# Reading a minibinder's interface with a FinO-like protein

A phenylalanine juts from a strand of the target, the fertility inhibition FinO-like protein from Chroococcales, and the first helix of a 94-residue minibinder gathers around its ring. Nearby, a binder strand pairs with a target strand, while helices 2 and 4 cover a largely hydrophobic patch. All structures and outcomes here are model predictions, not experimental results.

Target sequence: MLNGKTPELTIKFSQNPELPSEGKTVNLQITGENGIVVKAAIARKTLAKQVEKMDSFENWVAVLSGKMVTITSDGVVELEGAGINVFEKKTKEVEQTAE

Starting binder: NSEEPLEGESPEAVRYRRQREVVEKYDDEEGIVFVSRDLRGMYKYSENKILRLVRAVVFVQDKGLTKKELFNRKPEFPGLDNTALEIVWAILTI

In silico complex, binder last:
């Protein structure tokens, strides 16, 4: 029994988020290739700072995490207490080949 | 519990450190990676496994299952082991 502890979901991804034109809070949506939908409310100021890091890094990865408090009747995962950080990713040497 | 904040560590610093752990552990994974974390550790789930977990939560909510009924019906949730069903139940008991 996980009494008193809500499971945390962490999502590592490389897609640029959509920034709405207005609002103190941005409702991020991550949609997976197989149709999972995850939503999280992130302060605009926080997200803008992370987007700046995306622009400054040659390669980056974003990590969104929050508590799996709500799953809607449509199966949407709504994270609570969510936060996002952007991490620099080292560019791997890749041997290019014709395919 | 190793999840406790270090001395002077803010909640945001804890989040950053835990997120970095995911990046480091799954650095070679391409695409979207889903990780669940609880007292026993981190569990990487494929997107399809997370969808199955989500479906189980919705099913239990719709049918009003007890915990015993959920675990007795485990064969109806292919791809979800007992650890995943504990996560399903934890979400439902907030």
């Amino acid at each position: 029994m996980l009494n008193g502890k809500t499971p945390e979901l962490t999502i590592k991804f490389s897609q640029n988020p959509e920034l709405p034109s207005e609002g103190k809070t941005v409702n991020l949506q991550i949609t997976g290739e197989n149709g999972i939908v995850v939503k999280a409310a992130i302060a605009r100021k926080t997200l803008a700072k992370q987007v700046e890091k995306m622009d400054s890094f040659e390669n980056w990865v974003a990590v969104l995490s929050g508590k799996m408090v709500t799953i809607t009747s449509d199966g949407v995962v709504e994270l609570e207490g969510a936060g996002i950080n952007v991490f620099e990713k080292k560019t791997k040497e890749v041997e290019q080949t014709a395919e | 519990n190793s999840e406790e904040p270090l001395e002077g560590e803010s909640p945001e610093a804890v989040r950053y450190r835990r997120q970095r752990e995911v990046v480091e552990k799954y650095d070679d994974e391409e695409g979207i990676v889903f990780v669940s974390r609880d007292l026993r550790g981190m569990y990487k789930y494929s997107e399809n496994k997370i969808l199955r977990l989500v479906r189980a939560v919705v099913f239990v909510q719709d049918k009003g299952l007890t915990k015993k009924e959920l675990f007795n019906r485990k064969p109806e949730f292919p791809g979800l082991d007992n650890t995943a069903l504990e996560i399903v139940w934890a979400i439902l008991t907030i």

Each design mutates the running best, initially the starting binder.

## Design 1

Q: Does S36I weaken binding?

A: Yes, predicted binding falls sharply. Binder S36, on the pairing strand, only grazes target E8, and with isoleucine there the binder cannot be placed reliably. The position may lack room for a branched hydrophobic side chain.

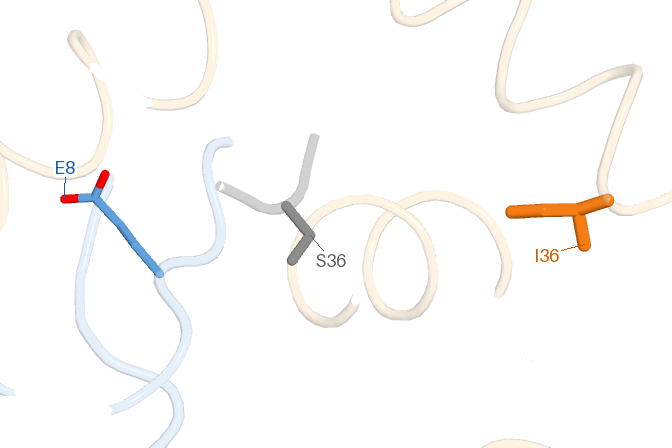
S36I overlaid on the earlier pose near target E8, with the old side chain gray, the new one orange and target residues blue. Each close-up shows one of several predicted models, with close polar atoms joined by dashes; the description keeps to bonds found in a majority of the models.

## Design 2

Q: What happens to binding when the binder carries I50L?

A: Binding is predicted to improve. On helix 2, I50 rests against target I36, whereas leucine reaches both I36 and L9. Moving the branch farther from the backbone probably suits this hydrophobic patch. I50L is carried forward in the running best.

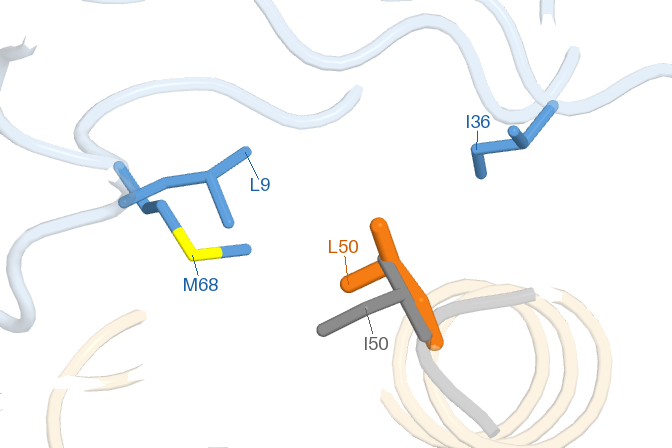
I50L with target L9, I36 and M68.

## Design 3

Q: Does D27G do anything to binding at all?

A: Not really, it is predicted to be neutral. Binder loop residue D27 skims target K89, and glycine lies only loosely near K12, V61 and K89. Binder G31 gains a backbone hydrogen bond to target K12 without evident benefit. The running best stands.

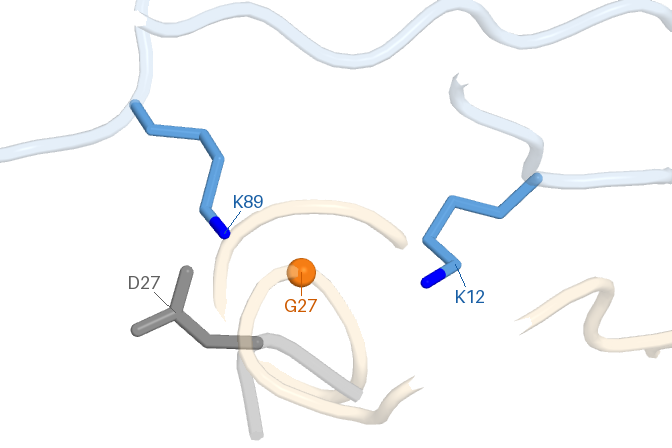
D27G with target K12 and K89.

## Design 4

Q: How would you characterise the effect of V35L on binding?

A: Neutral: modelled binding is essentially unaltered. Either strand residue lies against target T10 and pairs with its backbone, an interaction that needs no particular side chain. Valine stays.

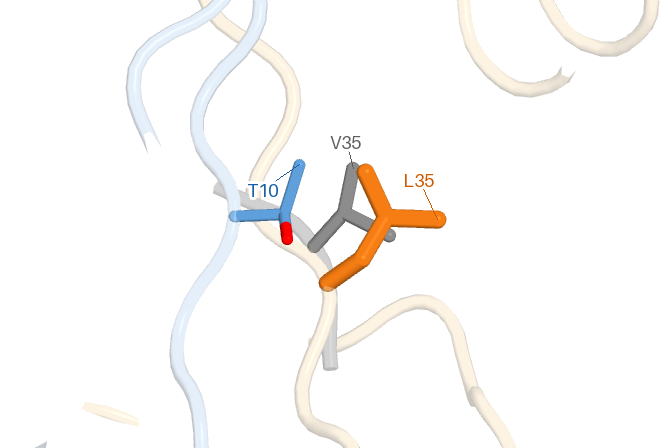
V35L with target T10.

## Design 5

Q: Does R15M+V33K weaken or strengthen binding?

A: It greatly weakens predicted binding. R15, on helix 1, hydrogen-bonds to the backbone of target S65 and G81 and touches G83. On the binder strand, V33 pairs with and leans on target K12. The double mutant has no dependable pose. Methionine cannot replace arginine's hydrogen bonds, and lysine may repel K12, but neither mutation can be blamed alone.

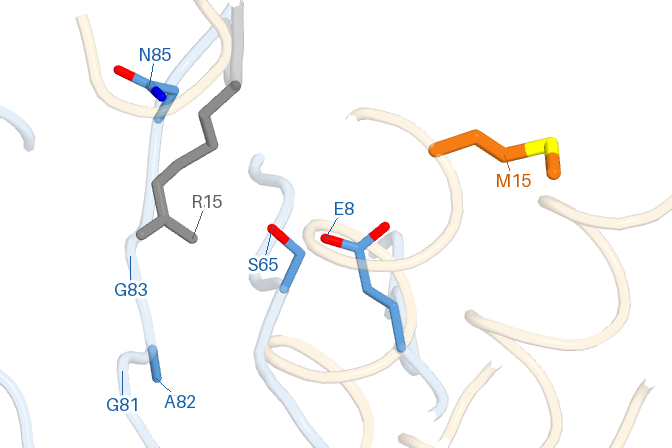
R15M overlaid on the earlier pose, with target S65, G81 and G83.

## Design 6

Q: Does E29R weaken binding?

A: No, computed binding looks unaffected. The backbone of binder loop residue E29 hydrogen-bonds to target K12, while arginine makes no lasting target contact. That bond and the negative charge both seem dispensable, though E29 is retained.

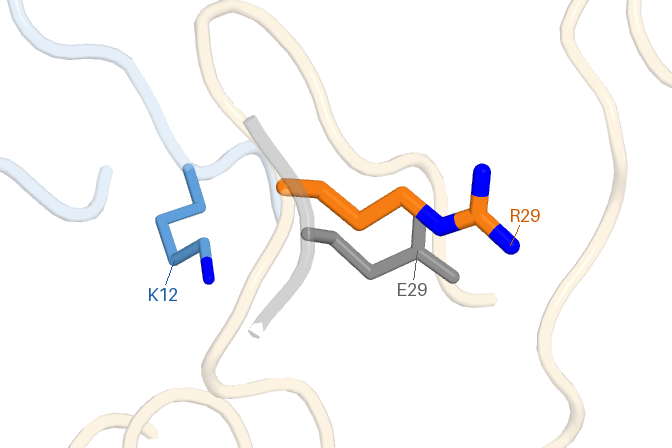
E29R with target K12.

## Design 7

Q: What happens to binding when the binder carries I91Y?

A: Binding is expected to deteriorate. I91, on helix 4, nestles against target P7, M68 and I71. Tyrosine adds contact with V69 and a hydrogen bond to the M68 backbone but gives up P7, and binder I94 loses target V69. The ring probably fits less well than a compact aliphatic group.

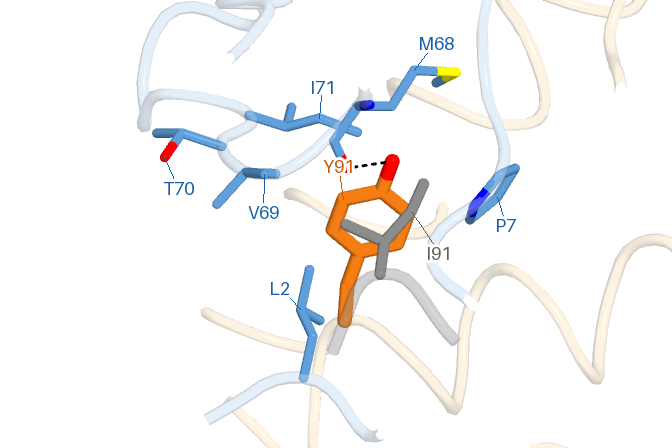
I91Y with target P7, M68, V69 and I71.

## Design 8

Q: Does E47H+L53R do anything to binding at all?

A: Yes, it severely weakens predicted binding. Both positions lie on helix 2. E47 sits against target G32, E33 and N34, hydrogen-bonding to the backbone of that turn, while L53 only brushes target M68. No convincing complex emerges afterwards. Losing the carboxylate or adding arginine's charge could be responsible, and the pair cannot be separated.

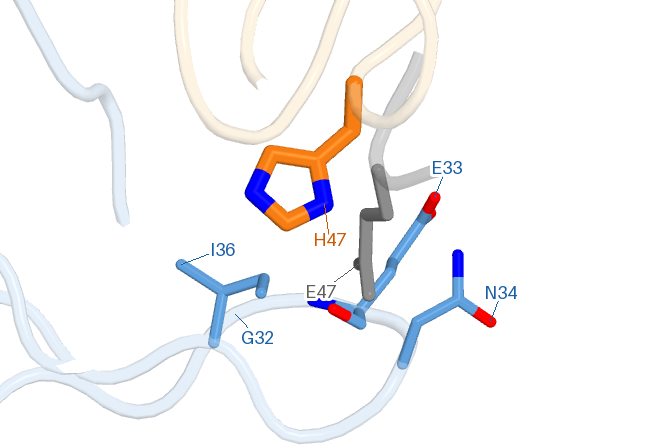
E47H with target G32, E33, N34 and I36.

## Design 9

Q: How would you characterise the effect of I94Q on binding?

A: Favourable: predicted binding improves. At the binder's C-terminus, isoleucine touches target T6 and V69. Glutamine keeps both and adds a hydrogen bond to T6, so a polar tip plausibly suits this edge of the interface. I94Q joins I50L in the running best.

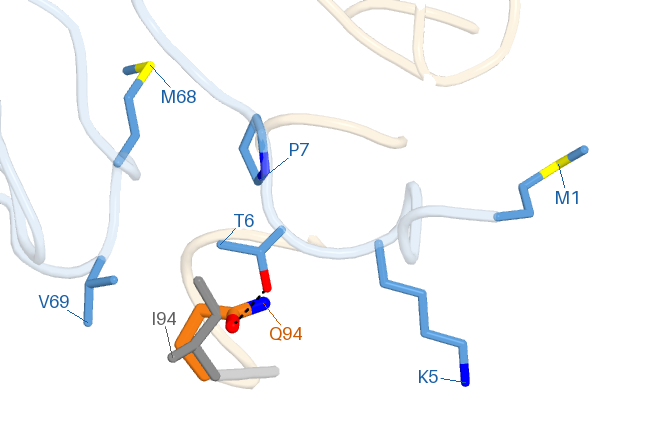
I94Q with target T6, V69 and their neighbours.

## Design 10

Q: Does L39Q weaken or strengthen binding?

A: Neither; modelled binding is steady. This binder loop position holds no persistent target contact as leucine or glutamine, which probably explains the indifference. Leucine stays.

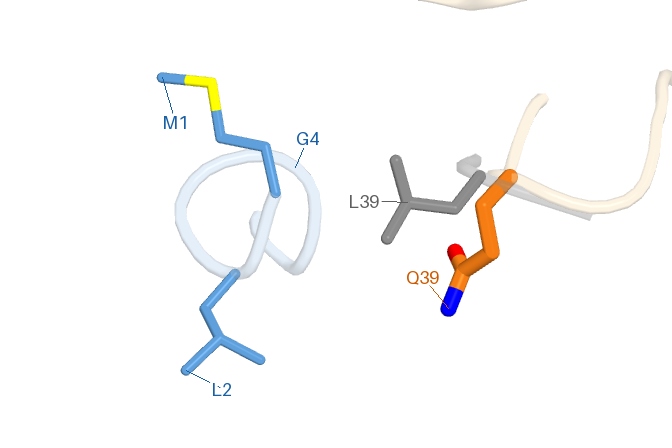
L39Q with target M1, L2 and G4.

## Design 11

Q: Does V33W weaken binding?

A: No, predicted binding is about the same. Valine's backbone pairing and packing with target K12 give way to tryptophan lying against target I11, which binder F34 stops touching. Gains elsewhere, including a salt bridge from binder D27 to target K92, may offset the losses. The mutation is not kept.

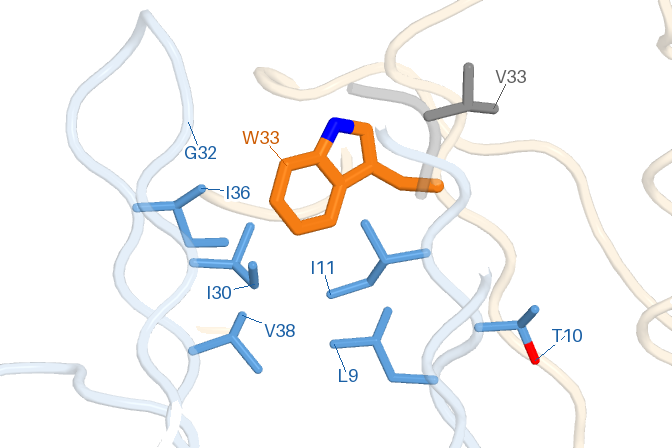
V33W with target I11, I30, I36 and their neighbours.

## Design 12

Q: What happens to binding when the binder carries Y26Q?

A: Binding is expected to stay level. This helix 1 position hydrogen-bonds to target K12 through its backbone, and glutamine does likewise. The aromatic ring seems to contribute little, and the running best is unchanged.

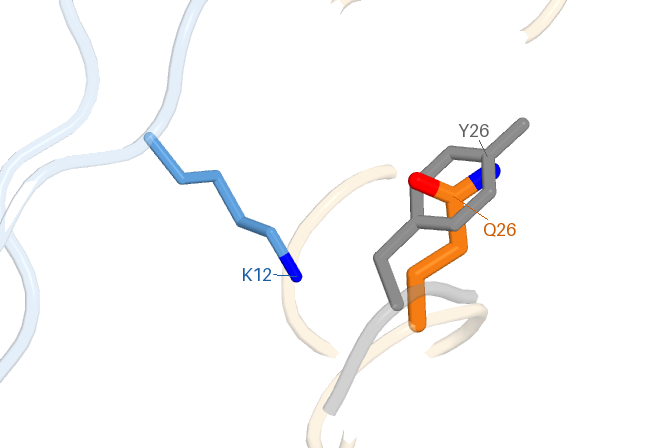
Y26Q with target K12.

## Design 13

Q: Does Y26D do anything to binding at all?

A: Not really, the prediction is neutral. Aspartate replaces the backbone hydrogen bond to target K12 with a salt bridge, and strand pairing extends, but binder E29 loses its own bond to K12. Surface salt bridges often barely repay the cost of shedding water, which may apply here. Tyrosine stays.

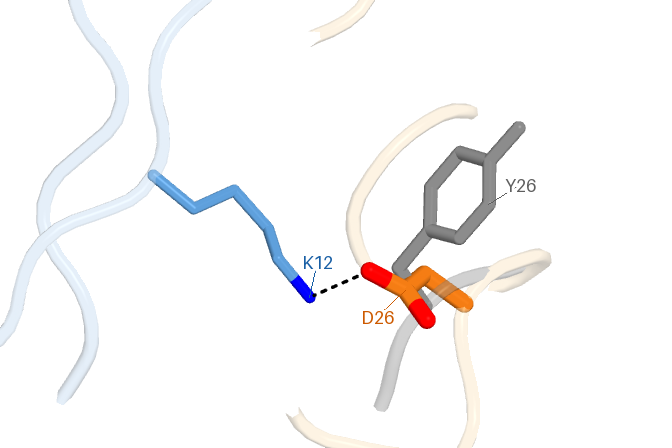
Y26D with target K12.

## Design 14

Q: How would you characterise the effect of R20K on binding?

A: Neutral: computed binding holds level. From helix 1, both arginine and lysine lie against target F87, suggesting that their shared hydrocarbon stem is enough for the ring. Arginine is retained.

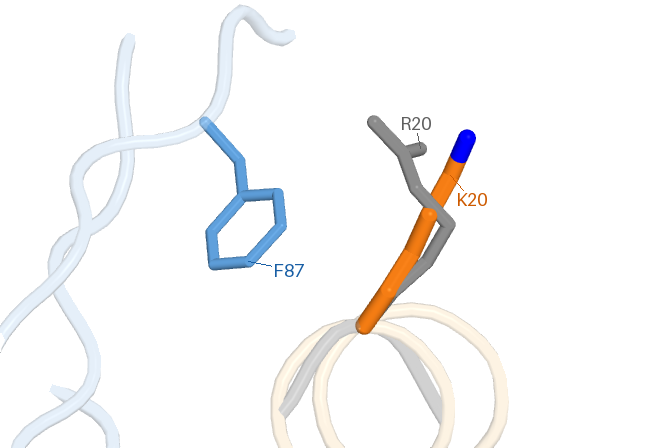
R20K with target F87.

## Design 15

Q: Does L39G weaken or strengthen binding?

A: Neither; predicted binding is steady. Like leucine and glutamine, glycine forms no stable target contact from this loop, so the side chain appears unimportant for binding. The running best stands.

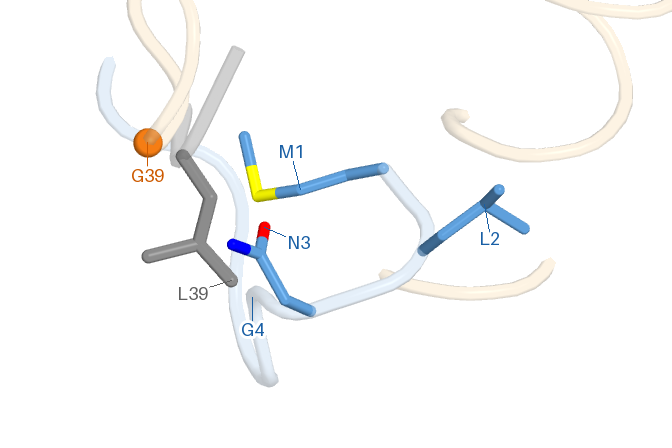
L39G with target M1, L2, N3 and G4.

## Design 16

Q: Does D27G+Q61K weaken binding?

A: No, it strengthens predicted binding. Binder G27 again only skims the target, and G31 again gains a backbone hydrogen bond to target K12. On helix 2, lysine keeps glutamine's hydrogen bond to the backbone of target I71.

D27G alone is neutral on an earlier running best, which points to Q61K or the combination, but Q61K is not tested alone and the contacts offer no clear explanation. Both mutations enter the running best.

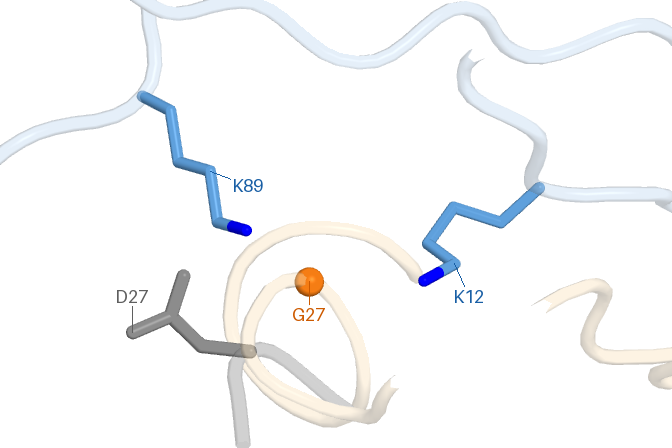
D27G with target K12 and K89.

## Design 17

Q: What happens to binding when this running best carries S36I?

A: Binding is predicted to deteriorate drastically. Binder S36 has only glancing contact with target P7 and E8, yet isoleucine again leaves the pose uncertain. Those contacts do not explain the loss; extra bulk may disturb the strand or the binder's own fold.

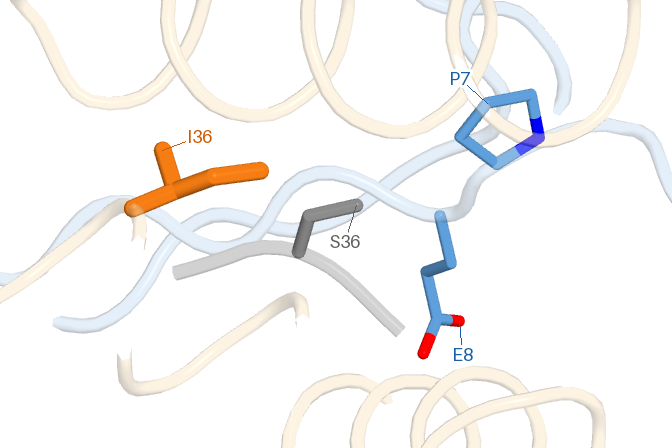
S36I overlaid on the earlier pose, with target P7 and E8.

## Design 18

Q: Does D28E+F34I do anything to binding at all?

A: Yes, modelled binding becomes far weaker. Binder loop residue D28 scarcely reaches target K89, while strand residue F34 presses against target I11 and I36. The mutant cannot be positioned with confidence. Losing the aromatic ring seems the likelier cause, though this design does not isolate it.

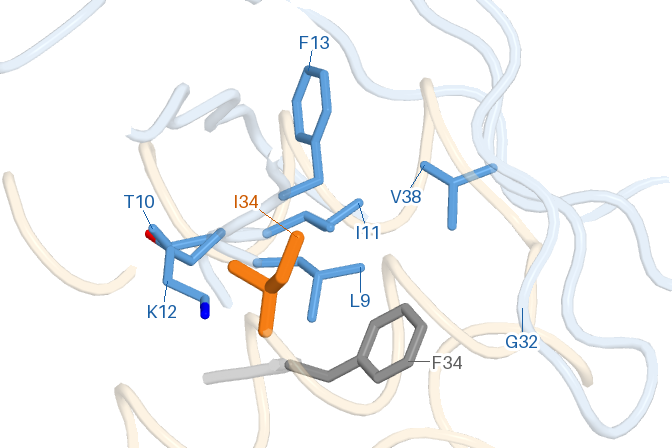
F34I overlaid on the earlier pose, with target L9, I11, V38 and their neighbours.

## Design 19

Q: How would you characterise the effect of E29N on binding?

A: Unfavourable: predicted binding suffers. Asparagine preserves the loop's backbone hydrogen bond to target K12, while binder A90 loses touch with target K5. Lost negative charge is an unlikely reason, since E29R is neutral. The local contacts leave this result unexplained, and glutamate stays.

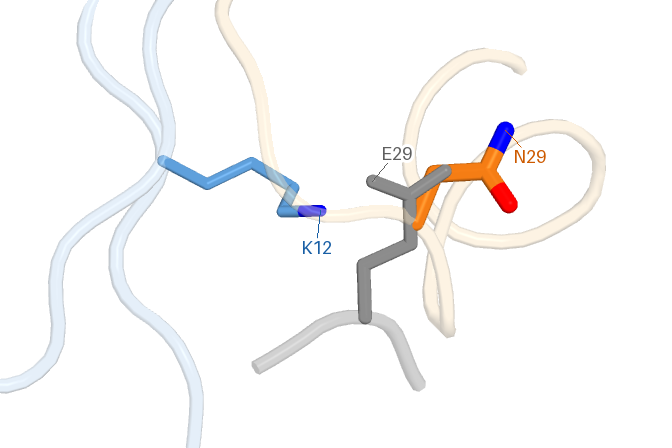
E29N with target K12.

## What this target wants

The overall best is design 16, which carries D27G+I50L+Q61K+I94Q. It is predicted to bind far better than the starting binder, and its interface is modelled with confidence.

Final binder: NSEEPLEGESPEAVRYRRQREVVEKYGDEEGIVFVSRDLRGMYKYSENKLLRLVRAVVFVKDKGLTKKELFNRKPEFPGLDNTALEIVWAILTQ

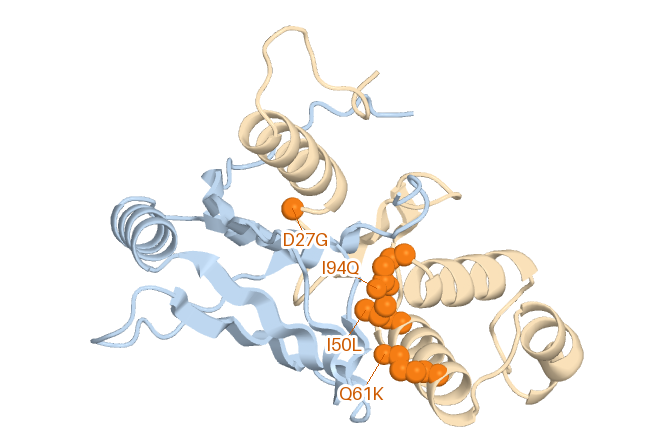
The final complex, with the target pale blue, the binder pale orange and side chains that differ from the start as orange spheres.

The predictions favour a binder strand whose V33, V35 and R37 pair with target K12, T10 and E8, with aromatic F34 and small S36 between them. On helix 1, Y16, R20 and V23 surround target F87, while R15, R18 and Q19 supply polar contacts. Binder positions 20, 26, 35 and 39 tolerate the substitutions tried.

On helix 2, the favoured arrangement has glutamate at 47 against the target's G32 to I36 turn, leucine at 50 against target L9 and I36, and lysine at 61, accompanied by glycine at loop position 27. Near the binder's C-terminus, it has compact, hydrophobic I91 and polar Q94, although Q94's hydrogen bond to target T6 is absent from the final model.

The predictions argue against isoleucine at 36, tyrosine at 91 and asparagine at 29, and against the pairs R15M+V33K, E47H+L53R and D28E+F34I. Overall, they favour preserving the strand's fit and close hydrophobic packing, since an added hydrogen bond or salt bridge does not reliably improve predicted binding.